# A minibinder along the strand edge of TsaE

The binder covers an exposed strand edge, a neighboring helix and the surrounding loops of TsaE, the tRNA threonylcarbamoyladenosine biosynthesis protein from Candidatus Adlerbacteria. This surface mixes hydrophobic side chains with charges of both signs.

Target sequence: MRVRRQELPEFVGNVMSMLAIRPRKNVATVIGLHGELGAGKTTFVQEVAKKLGVGEKVQSPTYVLIKKYQIPTQGDALAPRLSKASPFSELVHIDAYRLNSAGEFAALRIGEIFGDSANLIFIEWPERVSAALPAPDLVIKFSSEGAGESERFIEIEK

Starting minibinder, 88 residues: MTEEEKREFIEKALEFLRERGYPTEELELPLLSPPDSDDDNYPVAVSEEDDYIAVIFVYRAGKNALYAYIVRYDKKTKKFKIPPPPPQ

The binder's first two strands face the target helix around E104, its third strand runs beside target residues Y63 to K68, and its proline-rich tail reaches toward target Y97. Each variant is compared with the template, the best design so far. All structures and effects on binding are computed, and none has been tested experimentally.

## The third strand and the acidic loop

Versus the starting template, the Y42P+A65E+A68L variant is probably the stronger binder. Where binder A68 hardly reached the target, leucine rests against target L65, L99 and L108, and its backbone hydrogen-bonds to R98. Binder E65 adds a salt bridge to target K67, despite the nearby E56, and binder P42 settles against target R109, where the tyrosine had no lasting contact. Burying leucine among hydrophobic partners is an attractive explanation, though the credit cannot be divided. All three changes enter the template.

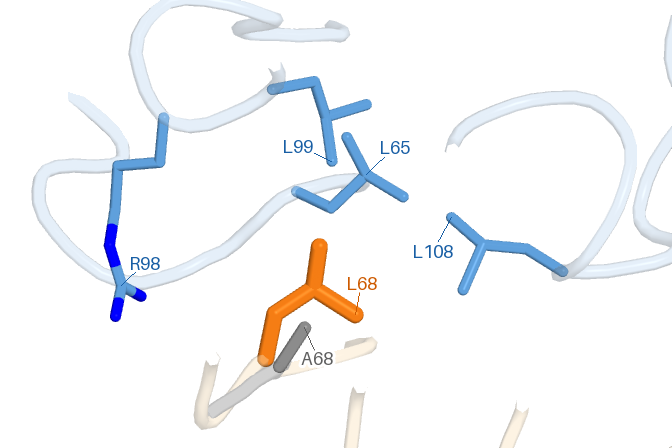
A68L beside target L65, R98, L99 and L108, with the old side chain gray, the new one orange and target residues blue. Only one of the repeated predictions is pictured each time, with dashes for its possible hydrogen bonds; only those that persist from model to model count as bonds in the text.

I70Q, further along the strand, is predicted to disfavor binding strongly. The isoleucine lies against target R98, whereas the glutamine variant cannot be placed reliably on the target. A polar amide may be a poor substitute for that nonpolar packing, but there are no trustworthy new contacts to check. The template keeps I70.

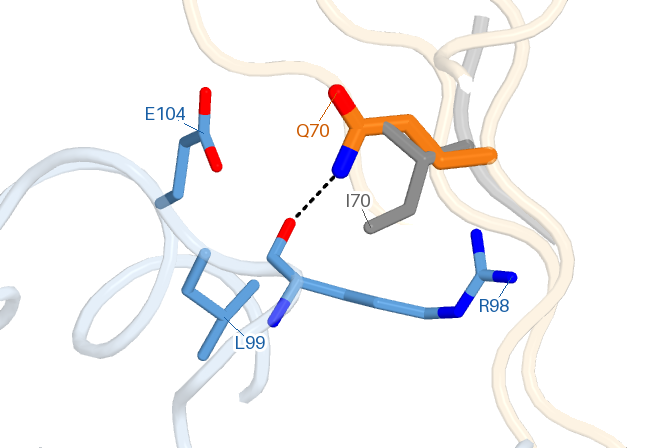
I70Q with target R98, L99 and E104.

The model suggests that D38E leaves affinity about where it was. Binder D38 pairs with target R109 in the starting design but has no persistent partner in the current template, and the longer glutamate only grazes that arginine. The change is not kept.

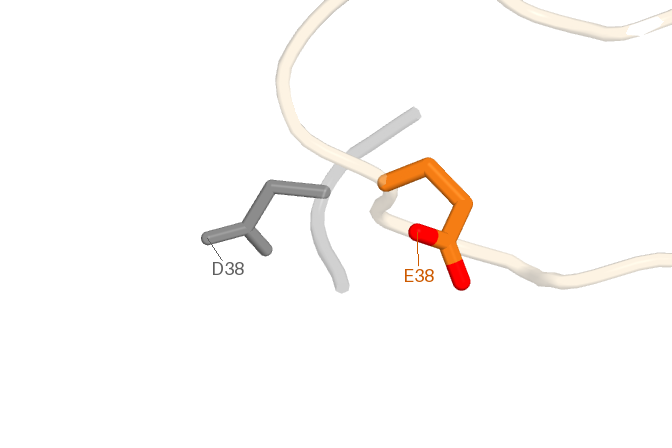
D38E, with no target residue near enough to be drawn.

With D40E, predicted affinity is essentially maintained. The aspartate brushes target R109, while the glutamate comes near target E112, a like charge. Neither arrangement appears to matter much, and the template retains D40.

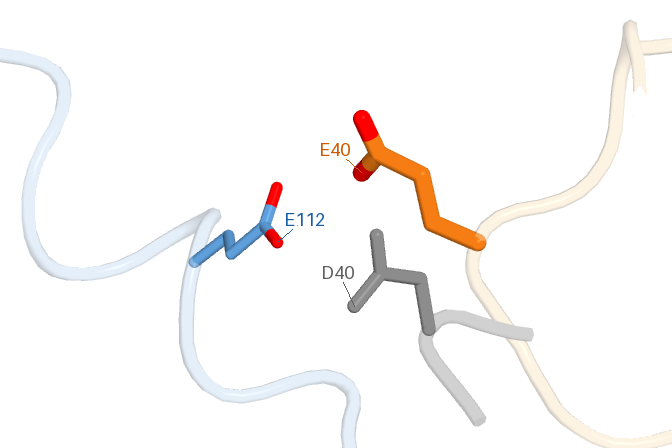
D40E with target E112.

## The strand pairing and the tail

Against the template, D39I+L66P+Q88M is probably an equally good binder. Binder positions 39 and 88 have marginal contact at most, before or after. Proline has no amide hydrogen, and position 66 loses its backbone hydrogen bonds with target L65 and I66, while binder N64 lets go of target K68. The contacts do not explain why this costs so little. None of these changes is adopted.

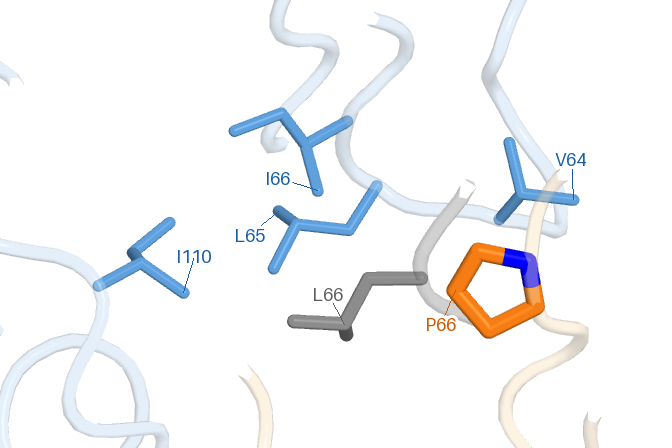
L66P with target V64, L65, I66 and I110.

P86R, in the binder's tail, is predicted to favor binding. The proline lay against target T62, Y63, Y97 and R98. Arginine keeps contact with Y97 and forms salt bridges with target D95 and E124, while binder P85 takes over the contact with target T62. The likely gain comes from a long, positive side chain reaching acidic groups that proline cannot pair with. R86 joins the template.

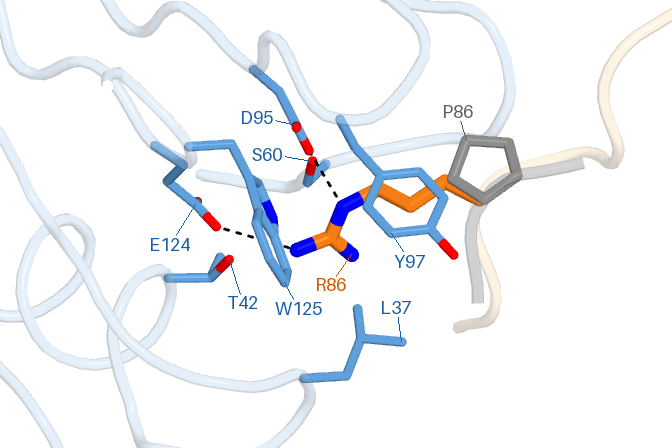
P86R with target residues including D95, Y97 and E124.

The model suggests that E65D+R72E+P83I leaves affinity lower than before. Binder D65 preserves the salt bridge to target K67, and the backbone of binder I83 hydrogen-bonds to target R98. Suspicion therefore falls on the charge reversal. Binder R72 paired with target E104 and bonded to the R98 backbone; glutamate finds a hydrogen bond to target N100 but puts negative charge beside E104. Binder L68 also loses touch with target L99, and the variant is set aside.

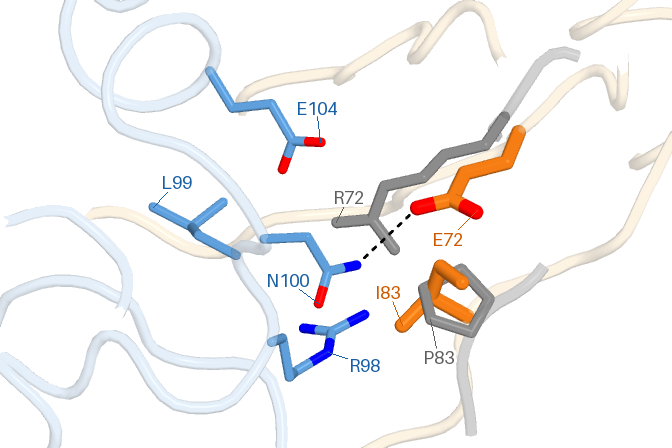
R72E and P83I with target R98, L99, N100 and E104.

For E65A+L66A+P87E, computed affinity worsens. Binder A65 gives up the salt bridge to target K67, binder A66 keeps the backbone pairing but loses its side-chain packing, and binder E87 abandons target L37 and Y97. Neighboring tail contacts loosen too. Since the earlier proline variant tolerated lost packing at position 66, the salt bridge and tail are the likelier causes. The template stands.

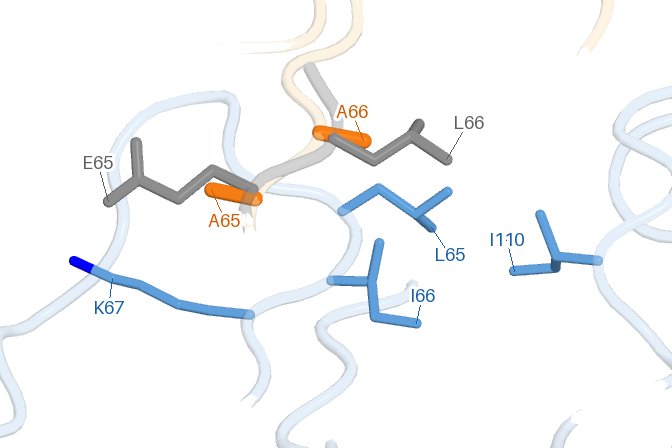
L66A and E65A with target L65, I66, K67 and I110.

Versus the template, P84G+R86E+P87L is probably a much weaker binder. Glutamate at binder position 86 holds no lasting contact, as one would expect of an acid offered to target D95 and E124. Binder G84, like the proline before it, only skims target R98, and binder L87 trades packing for a backbone hydrogen bond to target Y97. Removing two prolines may also make the tail more flexible, so charge need not be the whole story. These changes are dropped.

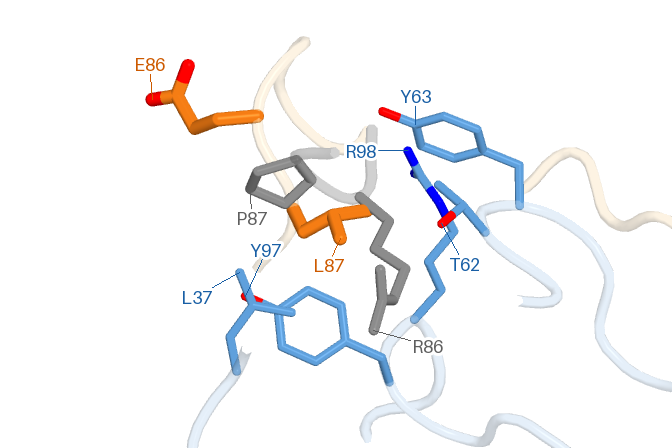
R86E and P87L with target L37, T62, Y63, Y97 and R98, the old binder superimposed on the new pose.

## The sheet face and its rim

Y22W, at the rim of the binding region, is predicted to have a neutral influence. Both rings make only glancing contact with target Y63, so the larger one finds nothing new to cover. The template keeps Y22.

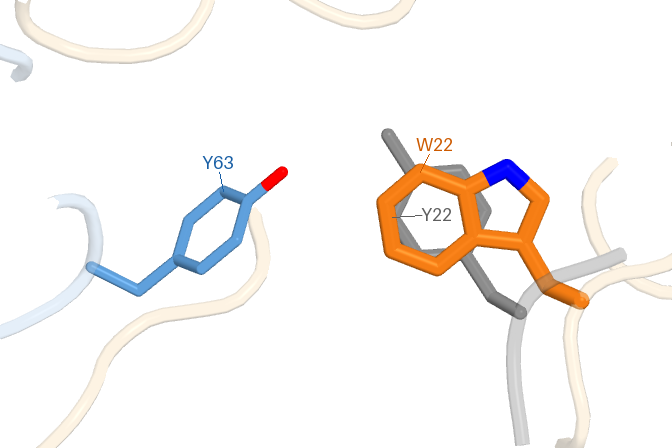
Y22W with target Y63.

In the model, I56L leaves affinity roughly where it was. Both isomers sit against target E104 and L108, suggesting that either branching pattern fits. Elsewhere, binder R86 gains a hydrogen bond to target S60, while binder P42 and P85 lose their packing. Isoleucine stays.

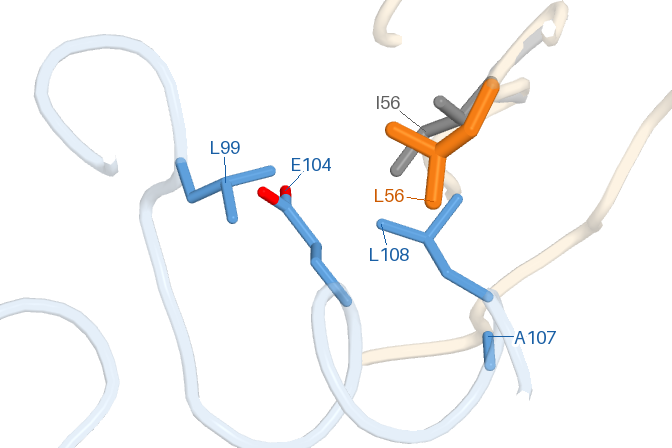
I56L with target L99, E104, A107 and L108.

With L68K, predicted affinity falls sharply. Lysine loses the leucine's contacts with target L65, L99 and L108, along with its backbone hydrogen bonds, and merely brushes target Y63. Binder L66 and Y67 lose some packing as well. This hydrophobic patch presumably cannot compensate for burying a charge, and the template retains L68.

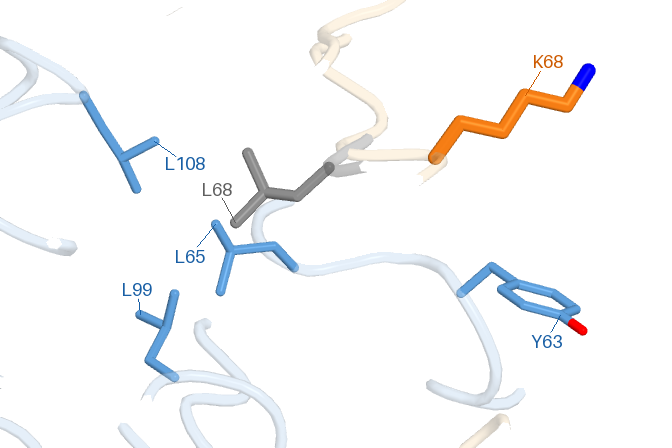
L68K with target Y63, L65, L99 and L108.

Relative to the template, S47Y+I56K+R72H is probably a far weaker binder. Binder K56 forms a salt bridge with target E104 and hydrogen bonds to N100 and the R98 backbone, much the same partners that binder R72 had and H72 now lacks. Binder Y47 also bonds to target E104. However, the binder shifts, losing the packing of position 56 on target L108 and of binder A45 on target A107 and L108. The new polar contacts apparently cannot replace that close fit to the helix, and nothing is carried forward.

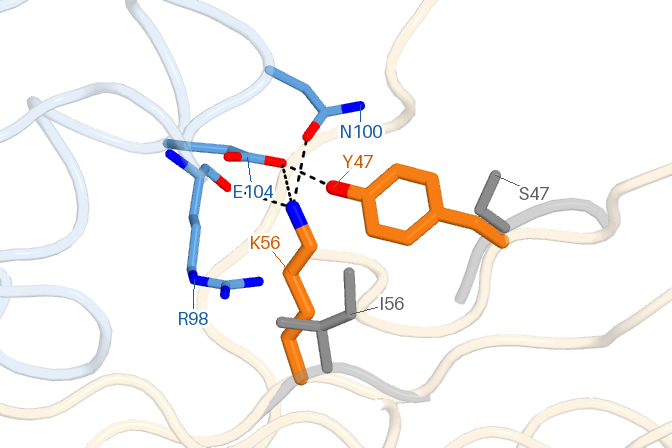
I56K and S47Y with target R98, N100 and E104, the old binder superimposed on the new pose.

Y67F, in the binder's third strand, is expected neither to favor nor to disfavor binding. Phenylalanine lies against target Y63 and V64 just as tyrosine does, so the hydroxyl looks dispensable. The template keeps Y67.

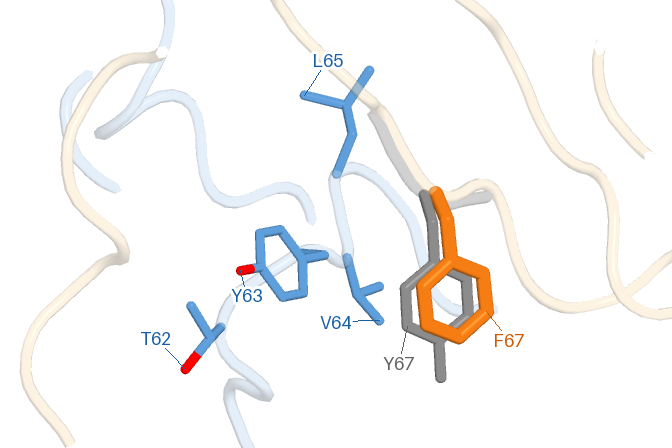
Y67F with target T62, Y63, V64 and L65.

## The target's acidic sites

The model suggests that I56Q+L66M+R86Y leaves affinity lower than the template's. Binder M66 extends its packing to target L108 and I110, while binder Q56 keeps its partners and bonds to the target E104 backbone, though it brings a polar group near L108. Binder Y86 contacts target L37, D95 and Y97 and hydrogen-bonds to D95, but cannot reproduce the arginine's salt bridges. That loss, with looser packing at binder A45 and S47, plausibly outweighs the gains. The variant is not adopted.

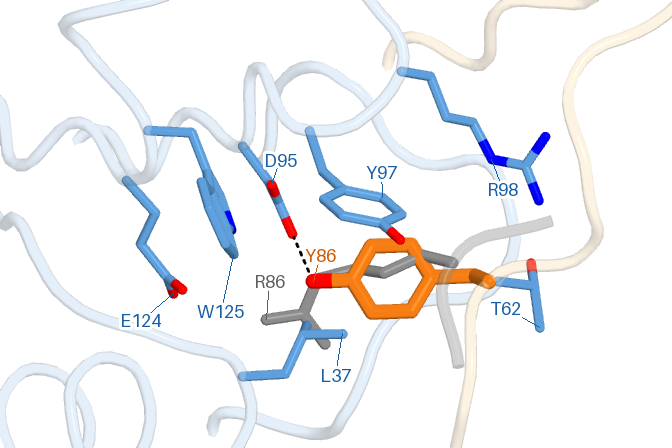
R86Y with target residues including L37, D95, Y97 and E124.

For D40Q+E49T+R72A, computed affinity worsens greatly. None of the new side chains holds on to the target. Binder E49's hydrogen bond to target S101 disappears, as do binder R72's links to target R98, N100 and E104. The binder shifts, again losing the packing of its P42 and A45. Every variant that replaces R72 fares worse, which suggests an anchoring role, although it is never changed alone. The template is unchanged.

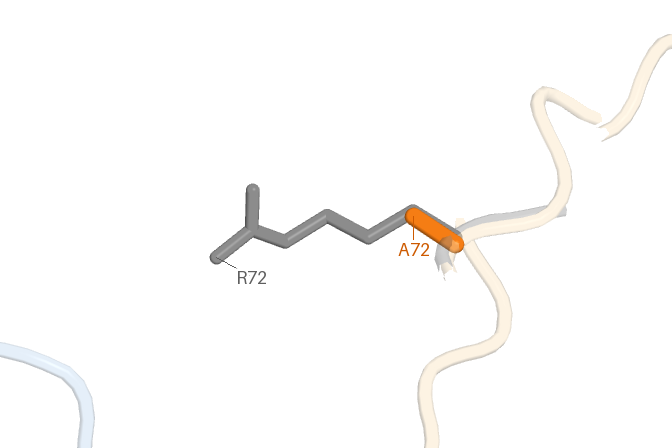
R72A with the old binder superimposed on the new pose and no target residue near enough to be drawn.

## The whole interface

The best design carries Y42P+A65E+A68L+P86R. Its interface is modeled with confidence, and it is predicted to bind far better than the starting design.

Final sequence: MTEEEKREFIEKALEFLRERGYPTEELELPLLSPPDSDDDNPPVAVSEEDDYIAVIFVYRAGKNELYLYIVRYDKKTKKFKIPPPRPQ

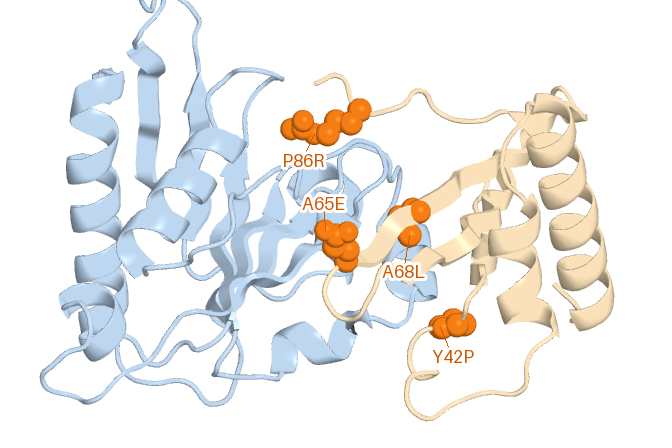
The final complex, with the target pale blue, the binder pale orange and the side chains that differ from the start as orange spheres.

The predictions favor a hydrophobic center: leucine at binder position 68 against target L65, L99 and L108, isoleucine at 70 against target R98, and isoleucine or leucine at 56 against the target helix. Either tyrosine or phenylalanine serves at binder position 67. Around this center they favor complementary charges, most clearly binder R86 at target D95 and E124. Binder R72 at target E104, binder E65 at target K67 and the binder's prolines at 42 and 87 also look useful, though that evidence comes only from combined changes.

Similar side chains swapped in at binder positions 22, 38 and 40 offer no predicted gain. The things to avoid are a charge at binder position 68, a polar side chain at 70 and probably at 56, and the removal or charge reversal of either arginine facing the target's acidic sites.